# Two Helices on a Strand Face: A Workshop in Binder Mutations

The target is a DUF1631 family protein from Gammaproteobacteria, possibly a single domain of it. The binder is a 71-residue minibinder. All structures and binding outcomes here are computed estimates, and only experiments could confirm them.

Target sequence: MSANDSPAGPEEAVFVALQAKRGLETGEVLDRPVMFGELVHYLQGTAVVDEGRIQEQLNTNLDLRRQFNQLLSQVRVASAPQQAQAASDEPLNQRETRAFSVRFTRSRANTEQMYVLLTLHRESGLDDGHEPVLLVSKADKIGRLCFPAIKDHTSQLLFLAGDDKLSLVRDPDAELSLL

Starting binder sequence: NEEEEPSSLFDRIDANIEFMEKLRKENGGISDEKFKELQEIYIEFHNKNPGLSDEEMYSFIEREYRKLASQ

Backbone model:
Amino acid sequence: MSANDSPAGPEEAVFVALQAKRGLETGEVLDRPVMFGELVHYLQGTAVVDEGRIQEQLNTNLDLRRQFNQLLSQVRVASAPQQAQAASDEPLNQRETRAFSVRFTRSRANTEQMYVLLTLHRESGLDDGHEPVLLVSKADKIGRLCFPAIKDHTSQLLFLAGDDKLSLVRDPDAELSLL
Amino acid sequence: NEEEEPSSLFDRIDANIEFMEKLRKENGGISDEKFKELQEIYIEFHNKNPGLSDEEMYSFIEREYRKLASQ
């Protein structure tokens, strides 16, 4: 442990290099460690983040998952808890909270497509122009839905009905976190 | 009267989906596999470009249809 005041930038660079070195030493080119900045970008909905690698490590690395959950609890605006007392494993058609709601509706033109409508309530404190992220979590699975900028308190996404992200967000055992 | 904005938005999305069906019908058709690919291309484009006009979206859909039909 250093007794002097090292600049935070050099210490962070050393931390990043050590994580990269561990990835190289294991011989797994695709398994480089997920860095703290990548978790921040993932929660911000950044498209340039390697989503698959981040999600895989969040599902298999308990220390990383704990770090992620601490960050999530600090930055999320609202959440929809698991519906553990639901008697059915049927996919949900909606979730309603004081801060937001999400609704799932099949297209009339093609029932293999489904709309996801996010509505922000006043209690969210979020305004038009915000690009919300809906983080979806179960014990062993993480996903995110990155919505376009809010207009008239709503935003929407379109999915094929069999899409894995859609199945996850509709799962009553999943917790939703609004960012 | 006072139709909610979400239902109007869904009507416009449904019109785009119907346009894809119309193109398929009027142009001799494409395989089910290629049509599913078109739907996936549309979904991704729609989600990334929420501010496009109807004309811009129809042009995109038609262009992508022609690409798939020419393969």
């Amino acid at each position: 442990m250093s007794a002097n005041d090292s600049p935070a930038g050099p210490e962070e660079a050393v931390f990043v290099a050590l994580q990269a070195k561990r990835g190289l030493e294991t011989g797994e080119v695709l398994d480089r460690p997920v860095m703290f900045g990548e978790l921040v970008h993932y929660l911000q909905g950044t498209a340039v983040v390697d989503e698959g690698r981040i999600q895989e490590q969040l599902n298999t690395n308990l220390d990383l998952r704990r770090q992620f959950n601490q960050l999530l609890s600090q930055v999320r605006v609202a959440s929809a808890p698991q519906q553990a007392q639901a008697a059915s494993d049927e996919p949900l058609n909606q979730r309603e909270t004081r801060a937001f709601s999400v609704r799932f509706t099949r297209s009339r033109a093609n029932t293999e497509q489904m709309y996801v409508l996010l509505t922000l309530h006043r209690e969210s404190g979020l305004d038009d122009g915000h690009e919300p992220v809906l983080l979806v979590s179960k014990a062993d699975k993480i996903g995110r839905l990155c919505f376009p900028a809010i207009k008239d308190h709503t935003s929407q996404l379109l999915f094929l009905a069999g899409d894995d992200k859609l199945s996850l967000v509709r799962d009553p055992d999943a917790e939703l976190s609004l960012l | 009267n006072e139709e909610e904005e979400p239902s109007s938005l869904f009507d416009r999305i449904d019109a785009n989906i119907e346009f894809m069906e119309k193109l398929r019908k009027e142009n001799g058709g494409i395989s089910d596999e290629k049509f599913k690919e078109l739907q996936e291309i549309y979904i991704e484009f729609h989600n990334k470009n929420p501010g496009l006009s109807d004309e811009e979206m129809y042009s995109f859909i038609e262009r992508e249809y022609r690409k798939l039909a020419s393969q």

The starting design lays two helices across target strands and a neighbouring loop. On helix 1, binder Phe10 and Ile13 rest against target Tyr115, while Asp14 forms a salt bridge with target Arg108. On helix 2, binder Gln39 hydrogen-bonds to target Asn110 and Gln113, and Ile43 sits among target Gln113, Leu158, Phe159 and Leu160. Nearby, binder His46 hydrogen-bonds to target Gln156, and Asn47 to the backbone of target Leu158.

Each variant below is compared with the working design, meaning the best design so far.

## Tyrosine in place of Ile13, isoleucine in place of Asn47

Problem: Suppose tyrosine in place of Ile13 (helix 1) and isoleucine in place of Asn47 (helix 2) are both present. Does this become a poorer binder of the target?

Solution: Yes, a poorer one is predicted, and the starting design remains the working design. Ile13 rests against target Tyr115; Asn47 touches target Leu157 and hydrogen-bonds to the backbone of Leu158. The variant's pose is uncertain, so its new contacts are unknown. One likely cost is that isoleucine's side chain cannot make Asn47's hydrogen bond.

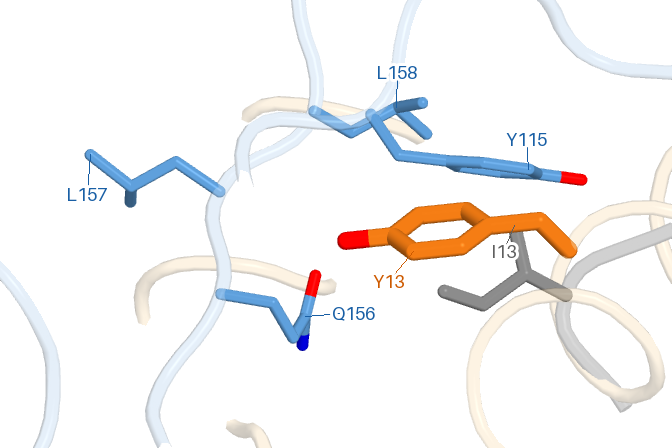
Tyrosine in place of Ile13, laid onto the earlier design's pose near target Tyr115, Gln156, Leu157 and Leu158; old side chain gray, new one orange, target residues blue. Each close-up shows one of several predicted models, with close polar atoms joined by dashes; some don't hold up in repeat predictions, and the text doesn't count them.

## Tyrosine in place of Phe10, leucine in place of Gln39

Problem: Tell me if tyrosine in place of Phe10 (helix 1) with leucine in place of Gln39 (helix 2) compromises binding.

Solution: Yes, binding is predicted to be compromised, and the working design stands. Phe10 sits against target Tyr115 and its backbone hydrogen-bonds there; Gln39 hydrogen-bonds to target Asn110 and Gln113. The model settles on no reliable pose for the variant. Leucine's nonpolar side chain cannot replace glutamine's hydrogen bonds, which may contribute to the loss.

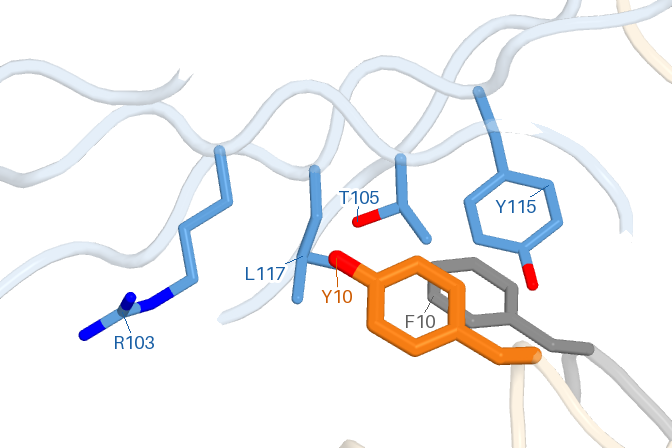
Tyrosine in place of Phe10, with target Arg103, Thr105, Tyr115 and Leu117.

## Asparagine in place of Pro6, glutamate in place of Asp14

Problem: Would the variant with asparagine in place of Pro6 and glutamate in place of Asp14, both on helix 1, bind the target weaker than the working design, or stronger?

Solution: Much stronger, by prediction, so both mutations are carried forward. Pro6 only grazes target Leu117, whereas Asn6 rests against it and hydrogen-bonds to Thr154. Asp14 hydrogen-bonds to target Ser107 and Tyr115 and forms a salt bridge with Arg108. Glu14 keeps those two hydrogen bonds, lies against Arg108, and adds hydrogen bonds to the backbone of Arg108 and Ala109. Glutamate's longer acidic side chain may help it reach more of this loop, but the two mutations arrive together and their shares are unknown.

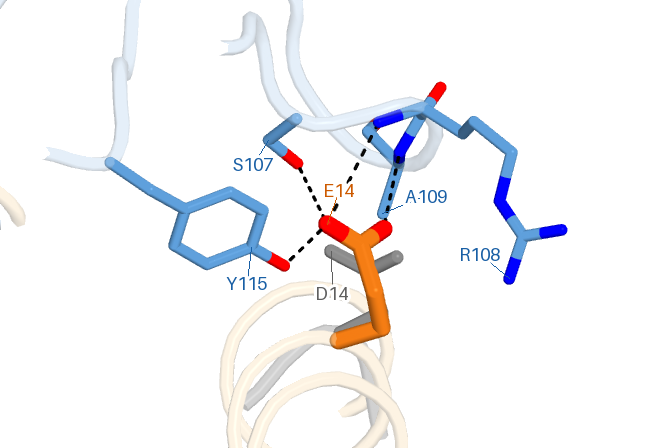
Glutamate in place of Asp14, with target Ser107, Arg108, Ala109 and Tyr115.

## Arginine in place of Glu5, asparagine in place of Met20

Problem: Relative to the working design, would arginine in place of Glu5 and asparagine in place of Met20, both on helix 1, be expected to raise or lower binding to the target?

Solution: Lower it, and by a large margin, so neither is kept. Glu5 lies close to target Asp152, a like charge. Arg5 still touches Asp152 and removes that clash of charges, yet the prediction falls. Met20 merely brushes target Gln113, and Asn20 has no steady contact. Elsewhere, Ile13 loses target Leu158 and Lys36 loses Leu160. These small losses do not fully explain so large a drop.

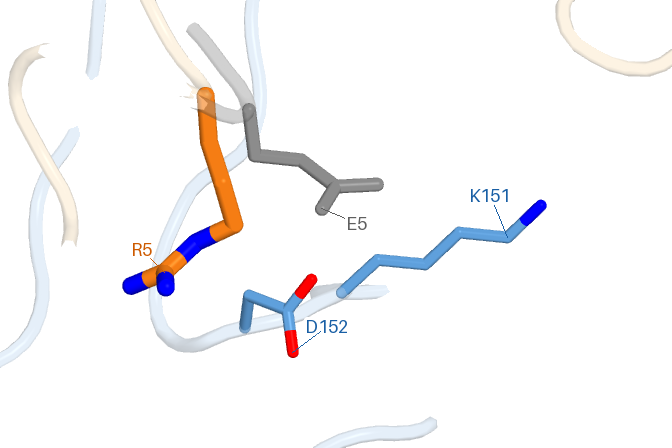
Arginine in place of Glu5, with target Lys151 and Asp152.

## Leucine in place of Phe10, glutamine in place of Glu14

Problem: Suppose leucine in place of Phe10 and glutamine in place of Glu14 are present, both on helix 1. Does this become a poorer binder of the target?

Solution: Yes, a far poorer one is expected, and the working design is unchanged. Phe10 now rests against target Tyr115 and Leu117, and Glu14 holds its hydrogen-bond network around Ser107, Arg108, Ala109 and Tyr115. The variant has no dependable pose. Glutamine lacks glutamate's negative charge, a plausible handicap beside Arg108, though leucine's part cannot be separated.

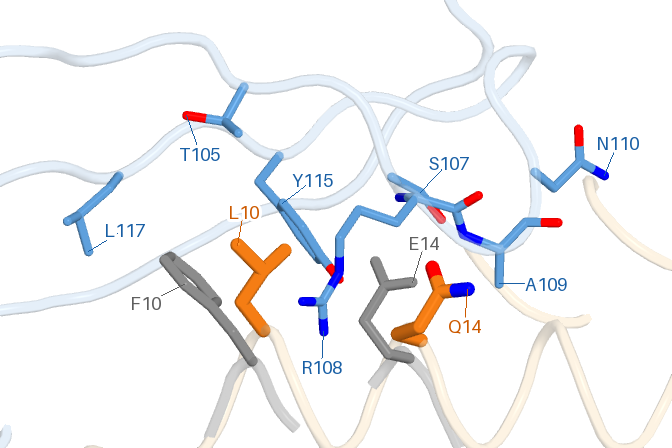
Glutamine in place of Glu14 and leucine in place of Phe10, laid onto the earlier design's pose, with target Thr105, Ser107, Arg108, Ala109, Asn110, Tyr115 and Leu117.

## Asparagine in place of Ile13, leucine in place of Glu14

Problem: Tell me if asparagine in place of Ile13 with leucine in place of Glu14, neighbours on helix 1, compromises binding.

Solution: Yes, severely, according to the prediction, and neither mutation is kept. Ile13 touches target Tyr115 and Leu158, while Glu14 hydrogen-bonds to the loop and Tyr115. No trustworthy pose emerges for the replacements. The pair puts a polar side chain where a nonpolar one sits and a nonpolar one where an acid sits, which probably suits neither spot.

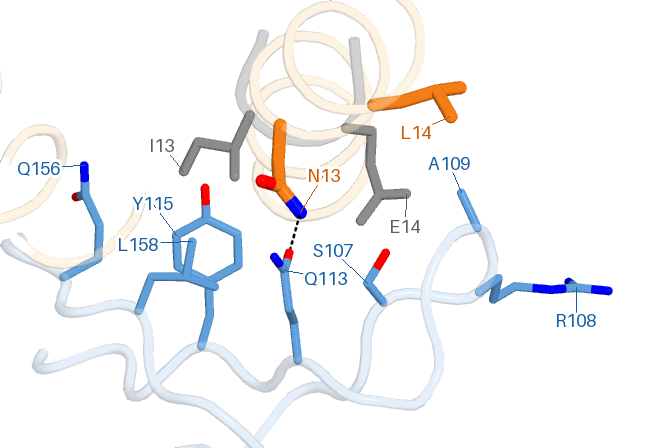
Leucine in place of Glu14 and asparagine in place of Ile13, with target Ser107, Arg108, Ala109, Gln113, Tyr115, Gln156 and Leu158.

## Methionine in place of Phe10, glutamine in place of Glu14

Problem: Would the variant with methionine in place of Phe10 and glutamine in place of Glu14, both on helix 1, bind the target weaker than the working design, or stronger?

Solution: Much weaker, most likely, so the working design stays. Phe10's contacts with target Tyr115 and Leu117, and Glu14's hydrogen bonds around Arg108, are the ones at stake; the new pose is too uncertain to show what replaces them. Losing the acid's charge near Arg108 may again matter, but methionine could be equally responsible.

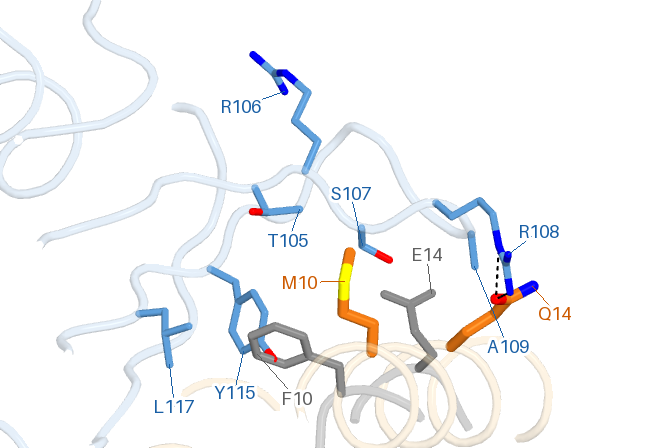
Glutamine in place of Glu14 and methionine in place of Phe10, with target Thr105, Arg106, Ser107, Arg108, Ala109, Tyr115 and Leu117.

## Tryptophan in place of Phe10, arginine in place of Gln39

Problem: Relative to the working design, would tryptophan in place of Phe10 (helix 1) and arginine in place of Gln39 (helix 2) be expected to raise or lower binding to the target?

Solution: Lower it greatly, so both are dropped. Phe10 contacts target Tyr115 and Leu117. Gln39 hydrogen-bonds to Asn110, Glu112 and Gln113 and touches Leu160. The variant's contacts cannot be read with confidence. Both replacements are larger than the originals, so crowding is a possible cause.

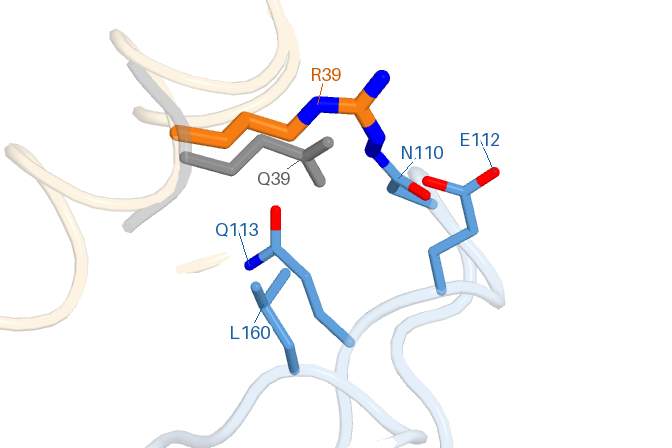
Arginine in place of Gln39, with target Asn110, Glu112, Gln113 and Leu160.

## Aspartate in place of Glu18, leucine in place of Gln39

Problem: Suppose aspartate in place of Glu18 (helix 1) and leucine in place of Gln39 (helix 2) are present. Does this become a poorer binder of the target?

Solution: Yes, a far poorer one is predicted, and the working design holds. Glu18 lies against target Ala109, and Gln39 hydrogen-bonds to Asn110, Glu112 and Gln113. The variant's pose is unresolved. Leucine cannot hydrogen-bond through its side chain, a probable cost among these polar residues, while the effect of shortening Glu18 remains unclear.

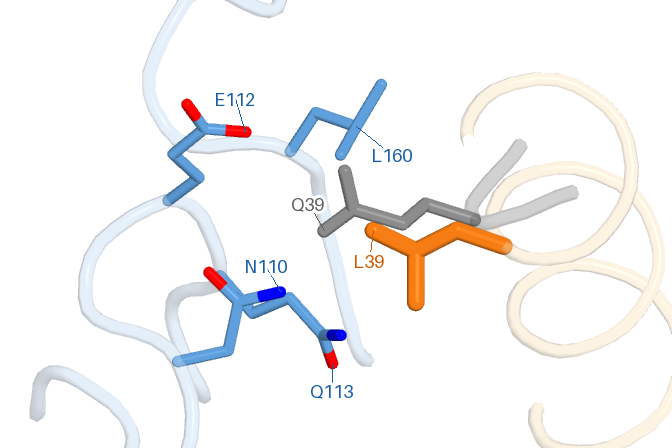
Leucine in place of Gln39, with target Asn110, Glu112, Gln113 and Leu160.

## Methionine in place of Leu9, alanine in place of Asn47

Problem: Tell me if methionine in place of Leu9 (helix 1) with alanine in place of Asn47 (helix 2) compromises binding.

Solution: Yes, the model expects a large loss, and neither is adopted. Leu9 rests against target Gln156. Asn47 touches Leu157 and hydrogen-bonds to the backbone of Leu158. No firm pose is available for the variant, but alanine's small nonpolar side chain cannot supply that hydrogen bond, which may be part of the trouble.

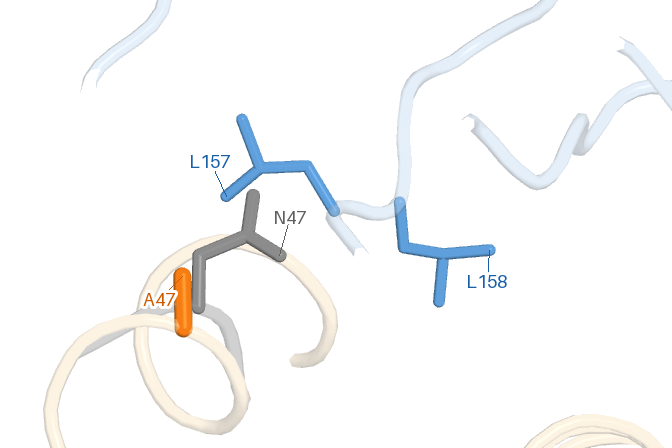
Alanine in place of Asn47, laid onto the earlier design's pose, with target Leu157 and Leu158.

## Lysine in place of Glu21, methionine in place of Tyr42

Problem: Would the variant with lysine in place of Glu21 (helix 1) and methionine in place of Tyr42 (helix 2) bind the target weaker than the working design, or stronger?

Solution: Much weaker, by prediction, so the working design is retained. Glu21 hydrogen-bonds to target Asn110, and Tyr42 sits against Leu158. The variant's placement is unclear. One mutation reverses a charge and the other removes an aromatic ring; either may hurt, and nothing here separates them.

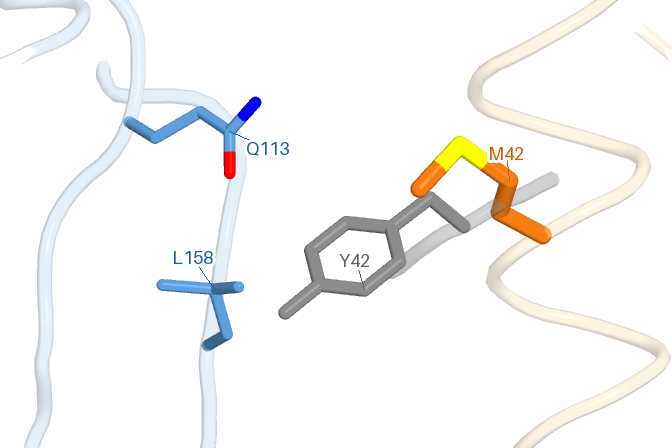
Methionine in place of Tyr42, laid onto the earlier design's pose, with target Gln113 and Leu158.

## Tyrosine in place of Glu21, methionine in place of Lys36

Problem: Relative to the working design, would tyrosine in place of Glu21 (helix 1) and methionine in place of Lys36 (helix 2) be expected to raise or lower binding to the target?

Solution: Lower it, most likely, and neither is kept. Glu21's hydrogen bond to target Asn110 disappears, leaving Tyr21 with only light contact to Ala109 and Asn110. Met36 keeps Lys36's contact with Leu160. Nearby, Ile17 loses Asn110 and Gln39 loses Leu160. The lost hydrogen bond is a reasonable suspect.

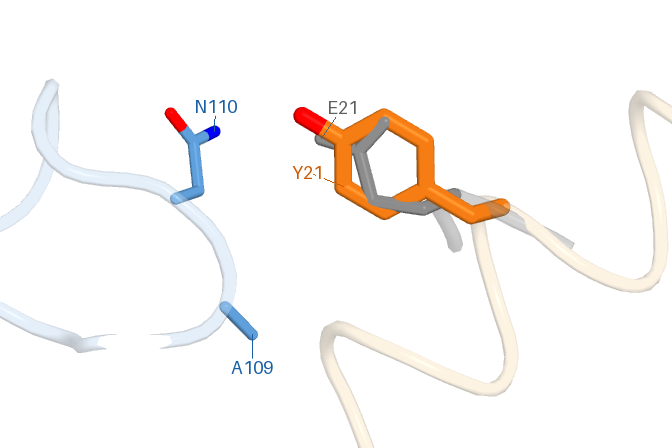
Tyrosine in place of Glu21, with target Ala109 and Asn110.

## Serine in place of Ile17, methionine in place of Glu21

Problem: Suppose serine in place of Ile17 and methionine in place of Glu21 are present, both on helix 1. Does this become a poorer binder of the target?

Solution: Yes, a poorer one is predicted, and the working design remains. Ile17 rests against target Ala109, Asn110 and Gln113; Ser17 has just a hydrogen bond to Gln113. Glu21 gives up its hydrogen bond to Asn110, and Met21 barely meets Ala109. Serine's smaller side chain probably covers less of the surface.

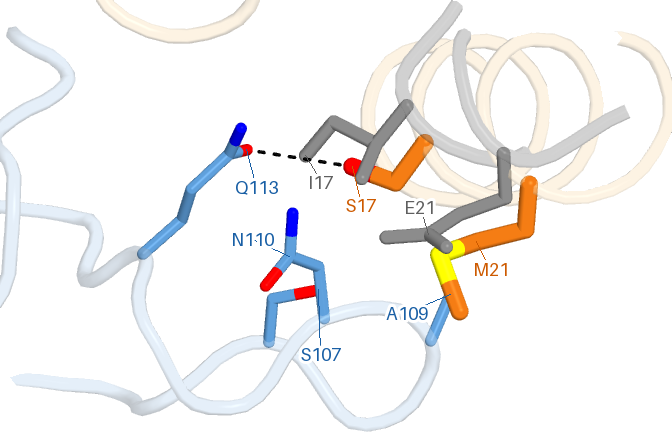
Serine in place of Ile17 and methionine in place of Glu21, with target Ser107, Ala109, Asn110 and Gln113.

## Methionine in place of Phe10, valine in place of Ile17

Problem: Tell me if methionine in place of Phe10 with valine in place of Ile17, both on helix 1, compromises binding.

Solution: Yes, heavily, in the model's estimate, so both are set aside. Phe10 touches target Tyr115 and Leu117; Ile17 touches Ala109, Asn110 and Gln113. The variant offers no reliable contacts to compare. Valine is only slightly smaller than isoleucine, so the size of the drop goes unexplained.

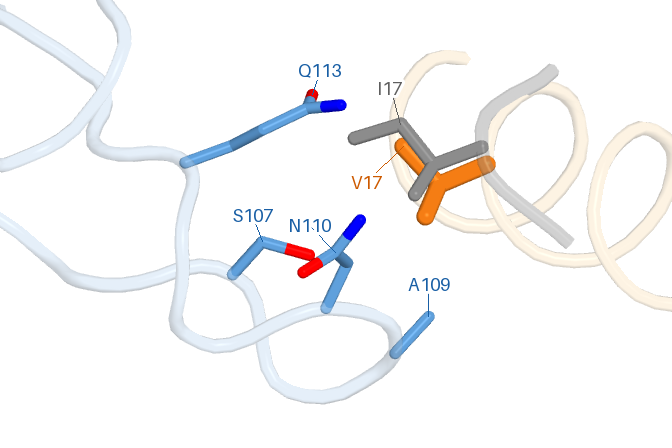
Valine in place of Ile17, with target Ser107, Ala109, Asn110 and Gln113.

## Lysine in place of Gln39, phenylalanine in place of His46

Problem: Would the variant with lysine in place of Gln39 and phenylalanine in place of His46, both on helix 2, bind the target weaker than the working design, or stronger?

Solution: Much weaker, most likely, and the working design continues. Gln39 hydrogen-bonds to target Asn110, Glu112 and Gln113, and His46 to Gln156. The new pose is not dependable. Phenylalanine's side chain cannot hydrogen-bond as histidine's does, a likely but unisolated cost.

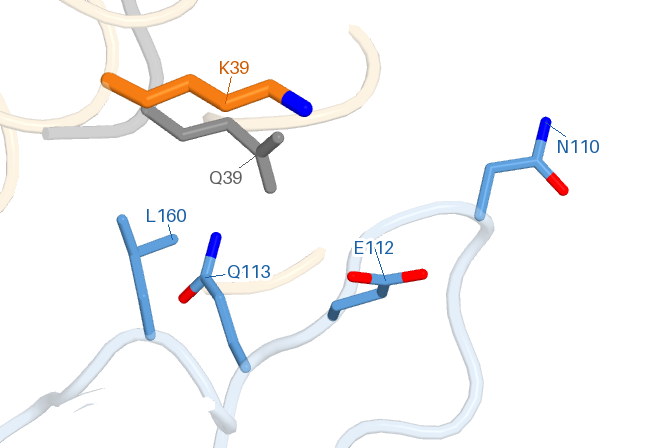
Lysine in place of Gln39, with target Asn110, Glu112, Gln113 and Leu160.

## Aspartate in place of Glu14, threonine in place of Gln39

Problem: Relative to the working design, would aspartate in place of Glu14 (helix 1) and threonine in place of Gln39 (helix 2) be expected to raise or lower binding to the target?

Solution: Lower it sharply, so neither is kept. Asp14 regains the salt bridge with target Arg108 and keeps hydrogen bonds to Ser107 and Tyr115, but loses those to the backbone of Arg108 and Ala109. Thr39 only skims Gln113 and Leu160, without Gln39's hydrogen bonds. Contacts from Glu21, Lys36 and Glu40 vanish too. Both new side chains are shorter, which may limit their reach.

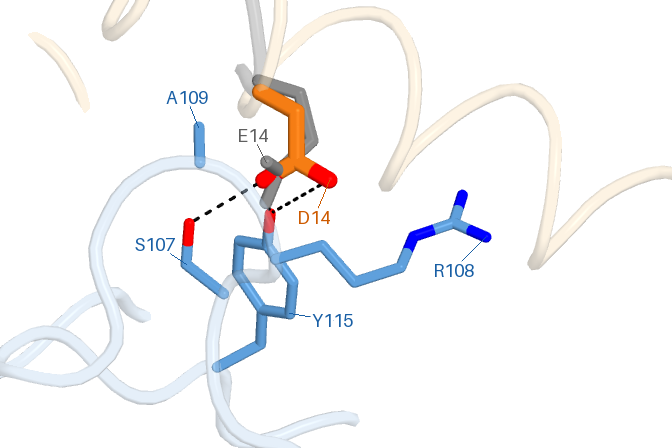
Aspartate in place of Glu14, with target Ser107, Arg108, Ala109 and Tyr115.

## Isoleucine in place of Glu3, isoleucine in place of Phe10

Problem: Suppose isoleucine in place of Glu3 (a loop) and isoleucine in place of Phe10 (helix 1) are present. Does this become a poorer binder of the target?

Solution: No, a far better one is predicted, and both mutations join the working design. Position 3 has no steady target contact before or after. Ile10 keeps Phe10's contact with target Tyr115 but gives up Leu117, and Ile13 loses Leu158. Fewer contacts do not explain a large gain, and the two mutations are not separated.

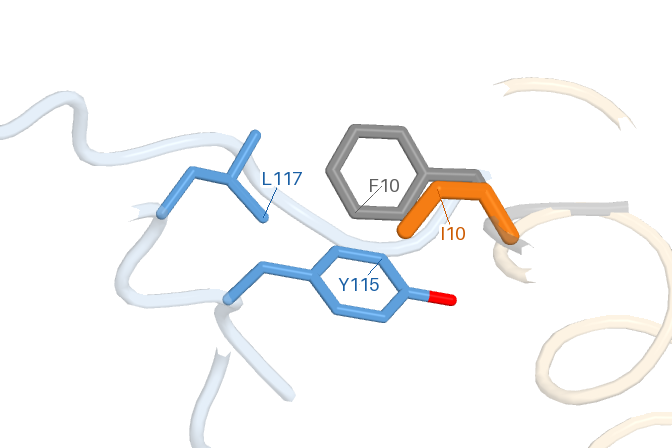
Isoleucine in place of Phe10, with target Tyr115 and Leu117.

## The final design

The overall best design is this last variant. It carries Ile3, Asn6, Ile10 and Glu14, and is predicted to bind far better than the starting design.

Final binder sequence: NEIEENSSLIDRIEANIEFMEKLRKENGGISDEKFKELQEIYIEFHNKNPGLSDEEMYSFIEREYRKLASQ

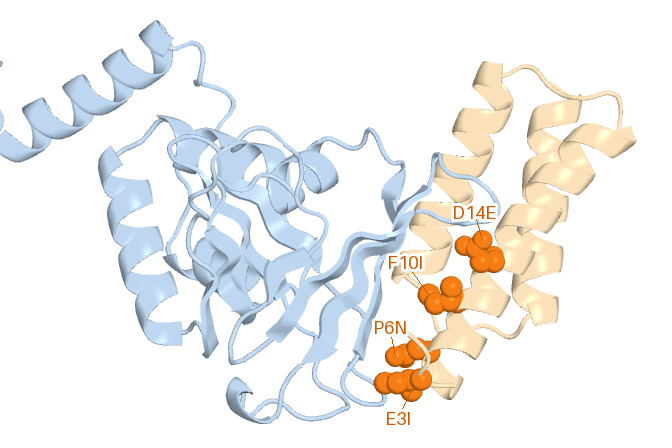
The whole final complex, target pale blue and binder pale orange, with the side chains that differ from the start as orange spheres.

## What this target wants from a binder

The predictions favor a helix 1 that pairs nonpolar side chains with a well-placed acid. Ile13 and Ile17 serve target Tyr115 and the Ala109 to Gln113 stretch, and every replacement tried there accompanies a loss. Position 14 favors glutamate: aspartate, glutamine and leucine all appear in far weaker variants. Glu21 is best left able to hydrogen-bond to target Asn110. Asn6 offers a hydrogen bond to target Thr154, though its gain arrives together with Glu14.

Position 10 faces target Tyr115 and favors isoleucine, but shape rules are unsafe here: leucine, methionine, tyrosine and tryptophan all sit in losing variants, each with a partner mutation, and isoleucine's gain is shared with position 3.

On helix 2, the predictions favor keeping Gln39, whose hydrogen bonds reach target Asn110 and Gln113; leucine, arginine, lysine and threonine all coincide with losses. Asn47 and His46 also appear worth keeping for their hydrogen bonds, and Tyr42 for its contact with target Leu158. Ile43, never changed, fills the nonpolar patch around target Leu158 to Leu160.

What to avoid, then, is trading these hydrogen-bonding side chains for nonpolar ones, or helix 1's buried isoleucines for polar ones. Because every variant carries two mutations, each lesson is a lead to test singly.